The target is a bacterial TerB family tellurite resistance protein.

Target sequence: MPPLSELGKFKRLAELFVLAMKVNLTITHEQHQMAIYCLTEYGLSEHQAESFLNSGFEKLERGLIRNPELVMQAVADAFRPRDHGYILSQIQAILETQPITEEVQKFFDRCCEYLYHEM

Starting nanobody, numbered sequentially along the chain: QVQLVESGGALVQPGGSLRLSCAASGFIRNPYIARWYRQAPGKEREWVAGMFIRSGRTSYEDSVKGRFTISRDDARNTVYLQMNSLKPEDTAVYYCNVRSRRSYWGQGTQVTVSS

Predicted complex (target, then binder):
Amino acid sequence: MPPLSELGKFKRLAELFVLAMKVNLTITHEQHQMAIYCLTEYGLSEHQAESFLNSGFEKLERGLIRNPELVMQAVADAFRPRDHGYILSQIQAILETQPITEEVQKFFDRCCEYLYHEM
Amino acid sequence: QVQLVESGGALVQPGGSLRLSCAASGFIRNPYIARWYRQAPGKEREWVAGMFIRSGRTSYEDSVKGRFTISRDDARNTVYLQMNSLKPEDTAVYYCNVRSRRSYWGQGTQVTVSS
């Protein structure tokens, strides 16, 4: 289980995963399970991962996430640059559970502009 | 500075085939997506095909689905677009794009489908 002082960054990551799941406006069980799996890779329980994702969905439904790029920036700031490449691979895995539309590709392009590993 | 170079554009009759190639002049760190776009005269550039490089998952614009195939040769670091059953409406300049942290573009190659 990650320390309590680090849970804030995983809440931000869950918000980004929610945005990735909602790109095509519908969410499947496969998408949701992939996002849970990605969060558990950091030591979160499935319950914690689901709780963070539900919080992100609620924020999105309430209009509290107005600019997806602000969430991308928040994740970039909260995680070390050396972690950014892995986060991009997790985002890609979530996106690949849905049709690869032009909107999916545009979303990933934006993520790449904010998240990158140290050269 | 890394540049992408497209080749293979030609004049071809309807129903014909062409294979476009896209090679990088140097190393691109962590490429994630390879794509092809096209721009017909007087129109805006439109997306044609894309590939997530690591997984190999591909996607296509509806009008080319089943006729065009994007692929990549890892050993040659080259991206391809195989175009079959070509139609006059496929006439355009075709552009290669590779997305990493930066977006890399080629200069384009002209494909003309005409009787």

Nothing here is measured in an assay: the structures and all effects on binding are a model's predictions.

## Design 1: R57K+R99L

R57K+R99L underperforms the starting sequence in silico by a wide margin. The binder's R57, in CDR2, lies against target E96 and I100 and hydrogen-bonds to the E96 backbone. Its R99, in CDR3, forms salt bridges with target D109 and E113 and touches C112. Leucine cannot pair with those acids, a plausible cost, but the variant has no reliable placement and the two mutations are not separated here.

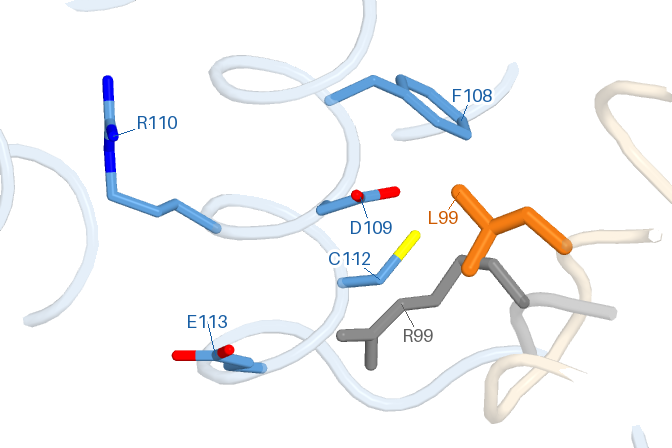
R99L near target D109, C112 and E113, with the old side chain in gray, the new one in orange and target residues in blue. Here and below, any dashes link polar atoms that lie close in one sampled model; the text goes by what most predictions agree on, which may be fewer bonds.

## Design 2: R99S+R101E

R99S+R101E also falls far below the parent sequence in silico. Serine gives up the salt bridges to target D109 and E113, while glutamate reverses the charge of the CDR3 residue resting on target Y116. No dependable complex emerges, possibly because the loop has become too negative for this acidic surface.

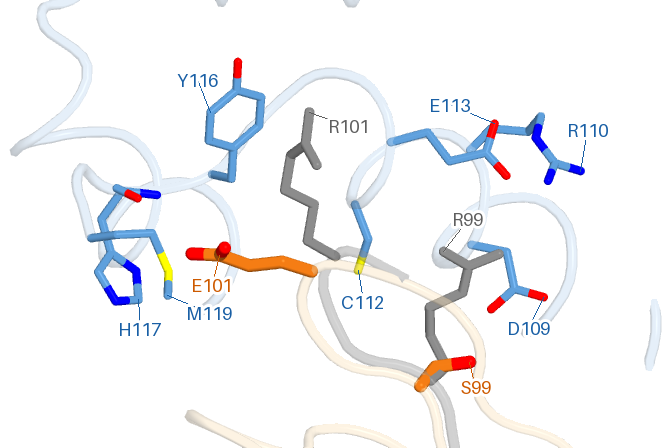
R99S+R101E overlaid on the parent pose, near target D109, E113 and Y116.

## Design 3: I33L

I33L outperforms the parent sequence in silico and is carried forward. This CDR1 side chain trades a contact with target F108 for one with Q105. Leucine has the same size and hydrophobic character as isoleucine but branches farther from the backbone, so the gain probably reflects shape.

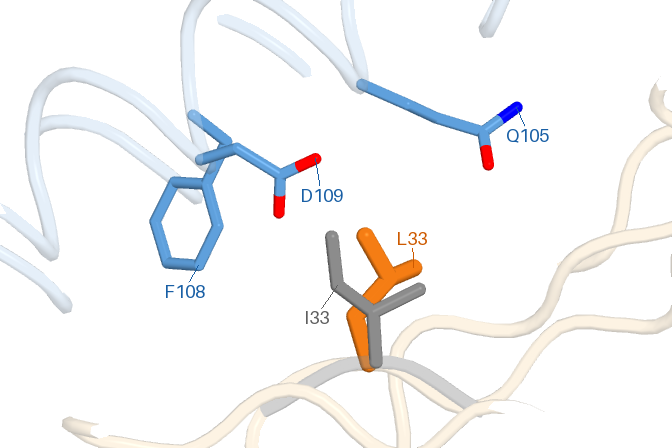
I33L beside target Q105, F108 and D109.

## Design 4: R35G

With R35G, the design heavily underperforms the new parent sequence in silico. The CDR1 arginine lies along target Q105 and forms a salt bridge with D109. Glycine offers neither reach nor charge, which may be why the model cannot settle on a binding position.

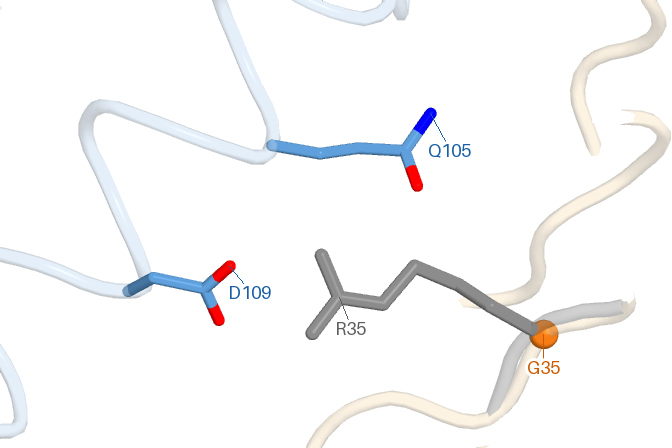
R35G overlaid on the parent pose, with target Q105 and D109.

## Design 5: R35G+S55Y

R35G+S55Y does far worse in silico than the parent sequence. The bridge to target D109 is again removed, and a bulky ring replaces the CDR2 serine that hydrogen-bonds to target E96. The resulting complex is uncertain. Since R35G is already damaging alone, little can be concluded about the tyrosine.

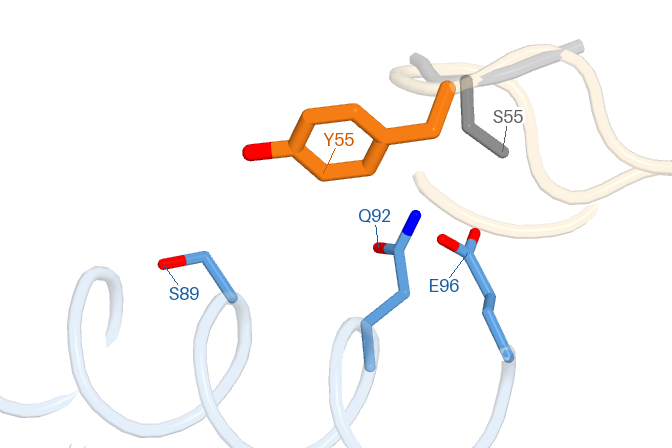
S55Y overlaid on the parent pose, near target S89, Q92 and E96.

## Design 6: R99L

On its own, R99L underperforms sharply in silico, leaving no trustworthy pose. This mutation is therefore enough to produce a loss like that of design 1. Leucine could in principle still lean on target C112, so the salt bridges to D109 and E113 look like the arginine's essential contribution.

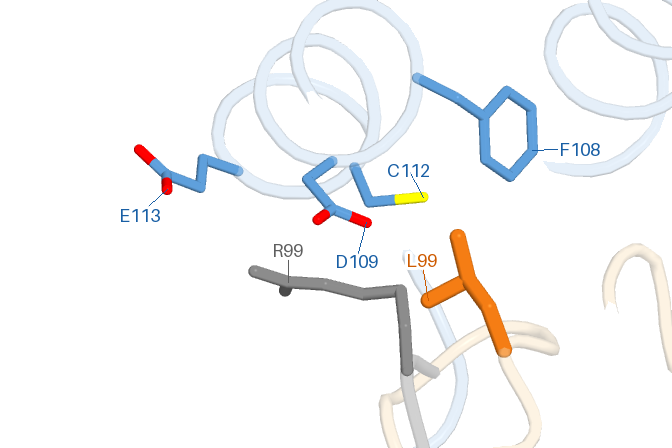
R99L with target F108, D109, C112 and E113.

## Design 7: F52I+S55P

F52I+S55P trails the parent sequence by a long way in silico. In CDR2, the binder's F52 nestles among target Q92, E96, I100 and F108, a patch that isoleucine would probably fill less well. Proline removes the hydroxyl that bonds to target E96 and constrains the loop. Either change could explain why no convincing complex forms.

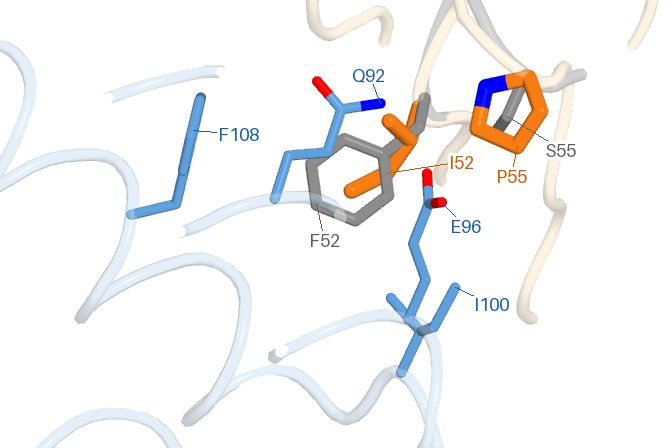
F52I+S55P overlaid on the parent pose, among target Q92, E96, I100 and F108.

## Design 8: R101K

R101K performs about level with the parent sequence in silico and is not adopted. Lysine keeps the contact with target Y116 and adds a salt bridge to E118. In CDR1, R29 and N30 pick up target Y116 and Y32 reaches target C112, while L33 loses target Q105. The added contacts bring no clear predicted benefit.

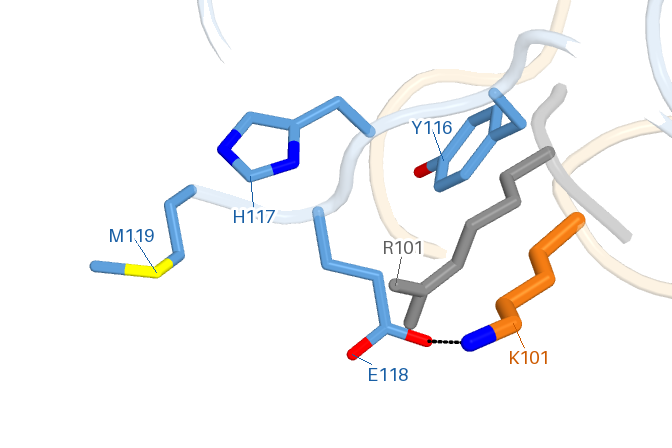
R101K beside target Y116, H117, E118 and M119.

## Design 9: R54Y+S59R

In silico, R54Y+S59R greatly underperforms the parent sequence. Of these CDR2 residues, R54 only grazes target S89 and Q92, whereas S59 sits against target I100 and hydrogen-bonds to its backbone. A long arginine may not fit that close approach, although the variant's placement is unresolved and the tyrosine could also contribute.

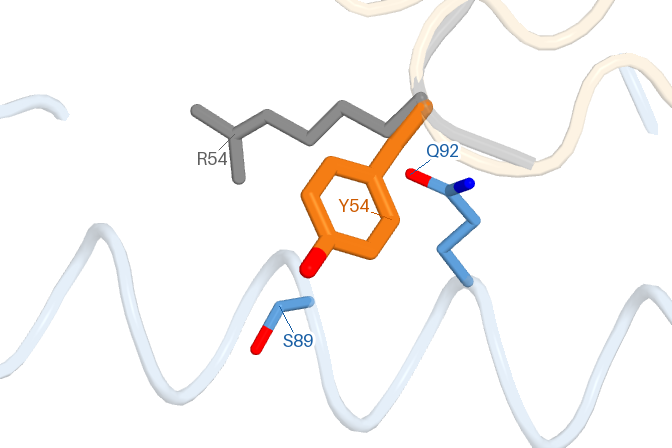
R54Y overlaid on the parent pose, near target S89 and Q92.

## Design 10: Y32H+S55R

Y32H+S55R brings a steep drop in silico. The binder's Y32, in CDR1, covers the hydrophobic target residues L88 and F108, which may suit the smaller, more polar histidine less well. Arginine at binder position 55 complements target E96 in charge but is much longer than the serine bonded there. With no credible pose, the cause stays open.

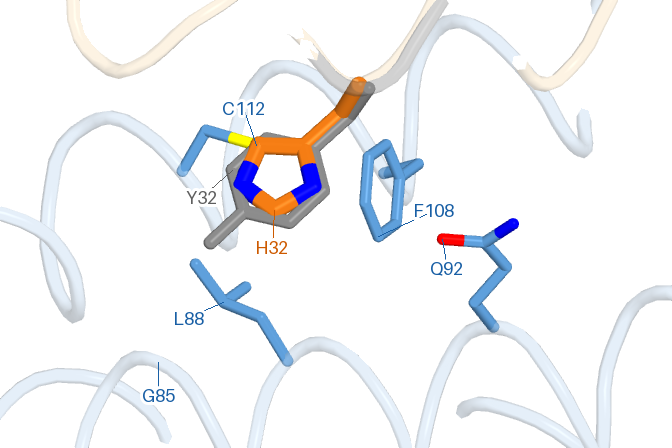
Y32H near target L88, F108 and C112.

## Design 11: N30G+R35K+R101K

The triple mutation N30G+R35K+R101K underperforms severely in silico, and its binding position is undefined. The binder's N30 only brushes target H117, and R101K alone is neutral, so suspicion falls on R35K: a shorter lysine may not reproduce arginine's hold on target Q105 and D109. Extra CDR1 flexibility from glycine is another possibility.

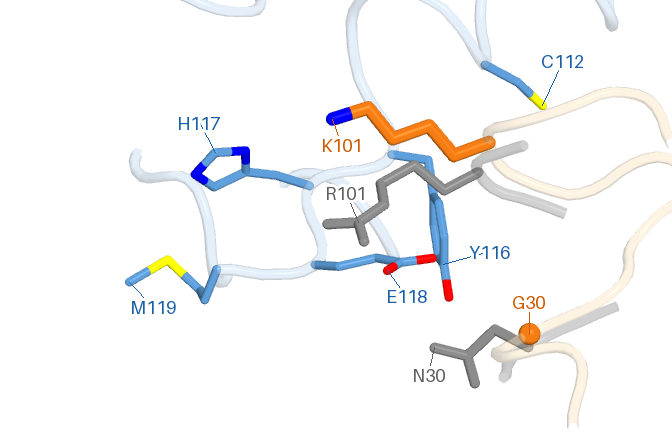
N30G+R101K near target Y116, H117 and E118.

## Design 12: G50H

G50H lands far behind the parent sequence in silico. This CDR2 glycine makes no consistent target contact, so lost interactions do not explain the result. It lies near target I100 and Q105, where a histidine ring may be too large, though no reliable structure is available to confirm crowding.

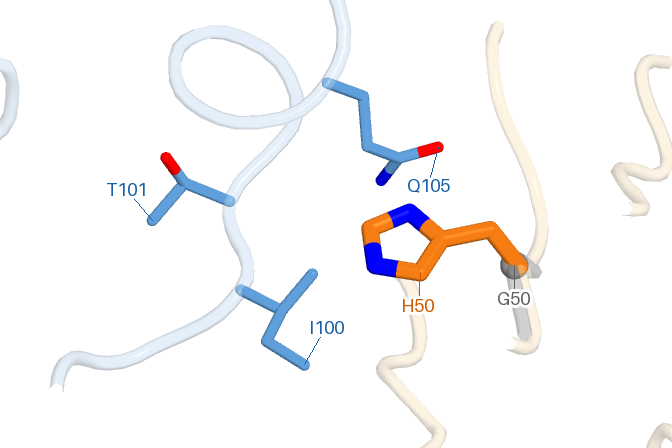
G50H overlaid on the parent pose, near target I100, T101 and Q105.

## Design 13: R54S+R57N+R101K

R54S+R57N+R101K outperforms in silico, and all three mutations join I33L in the parent sequence. The binder's S54 hydrogen-bonds to target Q92, which arginine only skimmed. N57 retains packing and hydrogen bonding with target E96, and K101 stays on target Y116. Elsewhere, binder L33 gains target F108 and R35 loses target Q105. As R101K alone is neutral, the shorter polar CDR2 residues are the likelier source of the gain, but neither is isolated.

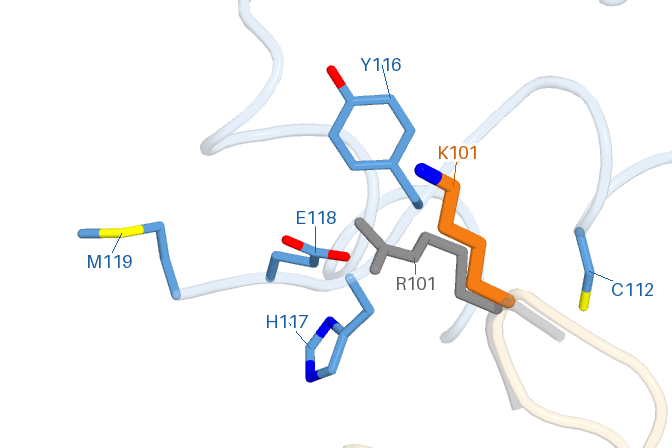
R101K with target C112, Y116 and E118.

## Design 14: Y32F+S54R

Y32F+S54R roughly matches the parent sequence in silico and is not kept. Phenylalanine preserves the packing on target L88 and F108, suggesting that the tyrosine hydroxyl is dispensable. The restored R54 gives up the bond to target Q92 and merely grazes S89. Binder N57 gains target I100 and S59 bonds to target Q105, while L33 loses target F108. These shifts may offset one another.

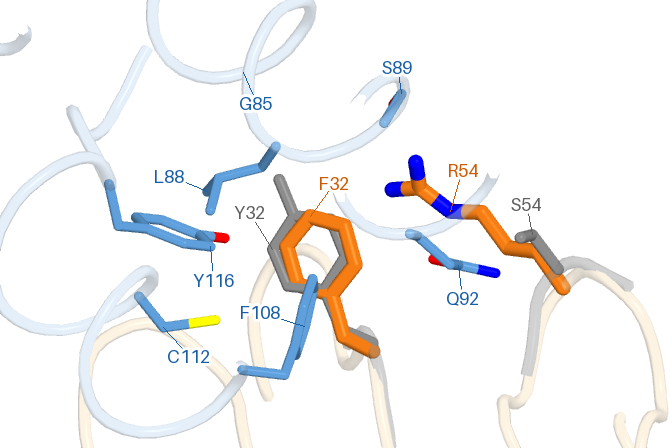
Y32F+S54R near target L88, S89, Q92 and F108.

## Design 15: Y32M

Y32M makes little difference in silico, so the parent sequence keeps its tyrosine. Methionine holds target F108 and exchanges L88 for C112, while binder N57 and S59 again pick up target I100 and Q105, respectively. A flexible hydrophobic chain appears able to stand in for the ring.

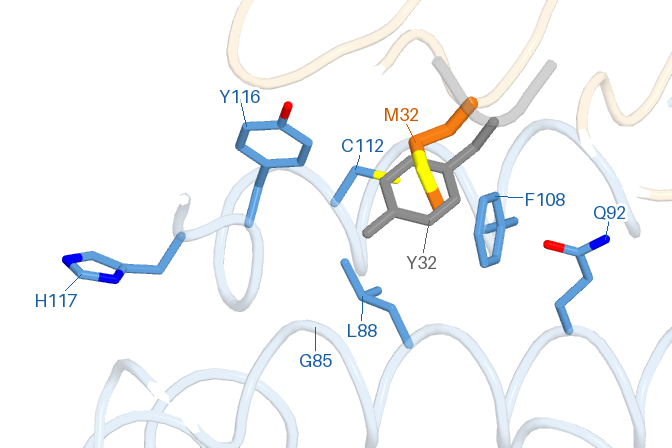
Y32M among target L88, F108, C112 and Y116.

## Design 16: L33W+S59R+S100Y

L33W+S59R+S100Y underperforms by a large margin in silico and cannot be placed with confidence. Each mutation enlarges a binder residue: L33 against target F108, S59 at the backbone of target I100, and S100, in CDR3, at the edge of target C112. Crowding is a reasonable guess. S59R also appears in design 9, but again has company here.

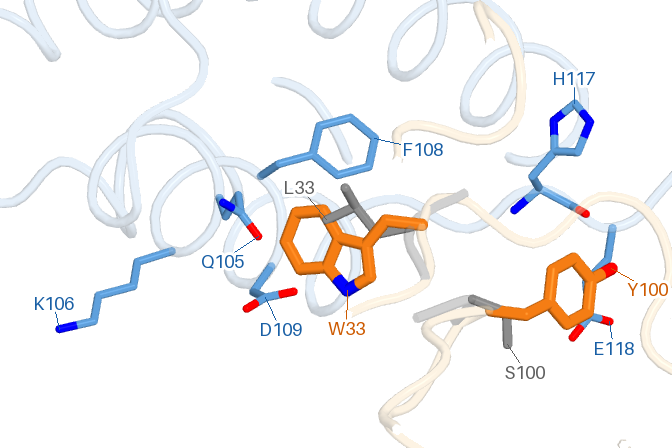
L33W+S100Y overlaid on the parent pose, near target Q105, F108, D109 and H117.

## Design 17: G50S+S55T

G50S+S55T outperforms the parent sequence in silico, and both mutations are carried forward. Serine hydrogen-bonds to target Q105, which glycine hardly reached. Threonine keeps the bond to target E96 and adds packing against it. Binder L33 loses target F108, and framework W47 loses its hydrogen bond to target Q105. Either mutation could supply the gain; position 50 seems to have room for serine though not for histidine.

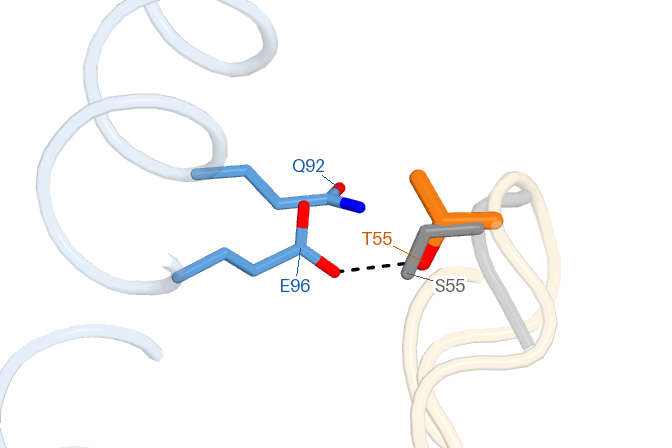
S55T beside target Q92 and E96.

## Design 18: F52Q+S100Y

With F52Q+S100Y, performance in silico falls far below the parent sequence. Glutamine puts a polar amide where the binder's ring meets target Q92, E96, I100 and F108. Tyrosine adds bulk where serine lightly touches target C112 and Y116. Lost packing, crowding or both could account for the lack of a well-defined complex.

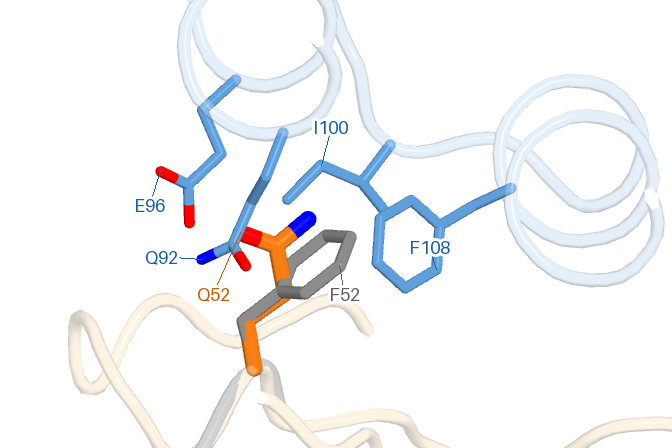
F52Q overlaid on the parent pose, among target Q92, E96, I100 and F108.

## Design 19: Y32A+F52I+T55R

Y32A+F52I+T55R strongly underperforms in silico, with no settled binding position. In the parent sequence, Y32 now spans target L88, F108, C112 and Y116, a reach alanine lacks. F52I removes the other ring on target F108, and T55R replaces a compact partner of target E96. All three are plausible liabilities, and their shares are unknown.

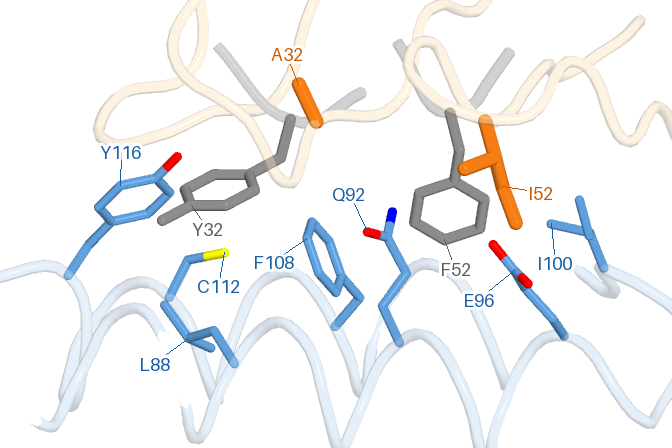
Y32A+F52I near target L88, I100, F108 and Y116.

## The resulting nanobody

The best sequence overall is design 17, which carries I33L+G50S+R54S+S55T+R57N+R101K. It far outperforms the starting nanobody in silico, and its interface is predicted with confidence.

Final sequence: QVQLVESGGALVQPGGSLRLSCAASGFIRNPYLARWYRQAPGKEREWVASMFISTGNTSYEDSVKGRFTISRDDARNTVYLQMNSLKPEDTAVYYCNVRSKRSYWGQGTQVTVSS

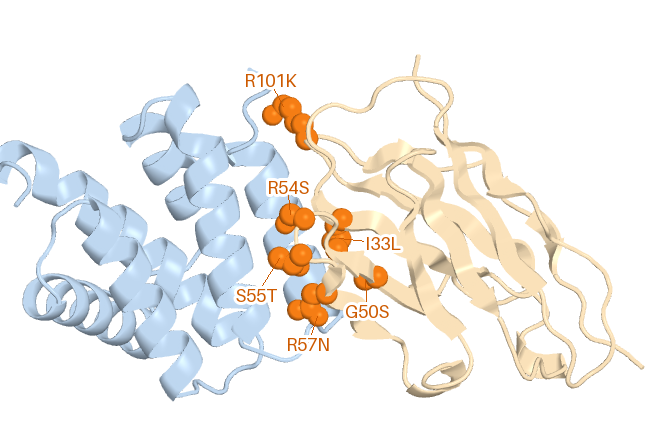
The whole final complex, with the target in pale blue, the binder in pale orange and side chains that differ from the start as orange spheres.

## What the predictions favor

The predictions favor arginines at binder positions 35 and 99, facing the target's acidic helix. Both pair with target D109, and R99 also pairs with target E113. R35G and R99L each cause a large loss alone, and lysine is not established as a substitute. Binder position 101, on target Y116, accepts either arginine or lysine.

Around target F108, the model prefers hydrophobic side chains. Binder position 32 takes tyrosine, phenylalanine or methionine, and leucine is favored over isoleucine at 33, where it ends up against target Q105. Binder F52 is best retained, since every design replacing it does far worse, although always alongside other mutations. Framework W47 rests on target E102 and Q105 and is untested.

Along target Q92, E96, I100 and Q105, predicted binding is best with compact hydrogen-bonding residues in CDR2: S50, S54, T55, N57 and S59. The evidence for these comes mostly from combined mutations, and position 54 also tolerates arginine. The changes to avoid are removing the charge at binder positions 35 or 99, giving up hydrophobic bulk at 32 or 52, and placing large side chains at 50 or, less certainly, at 55, 59 and 100.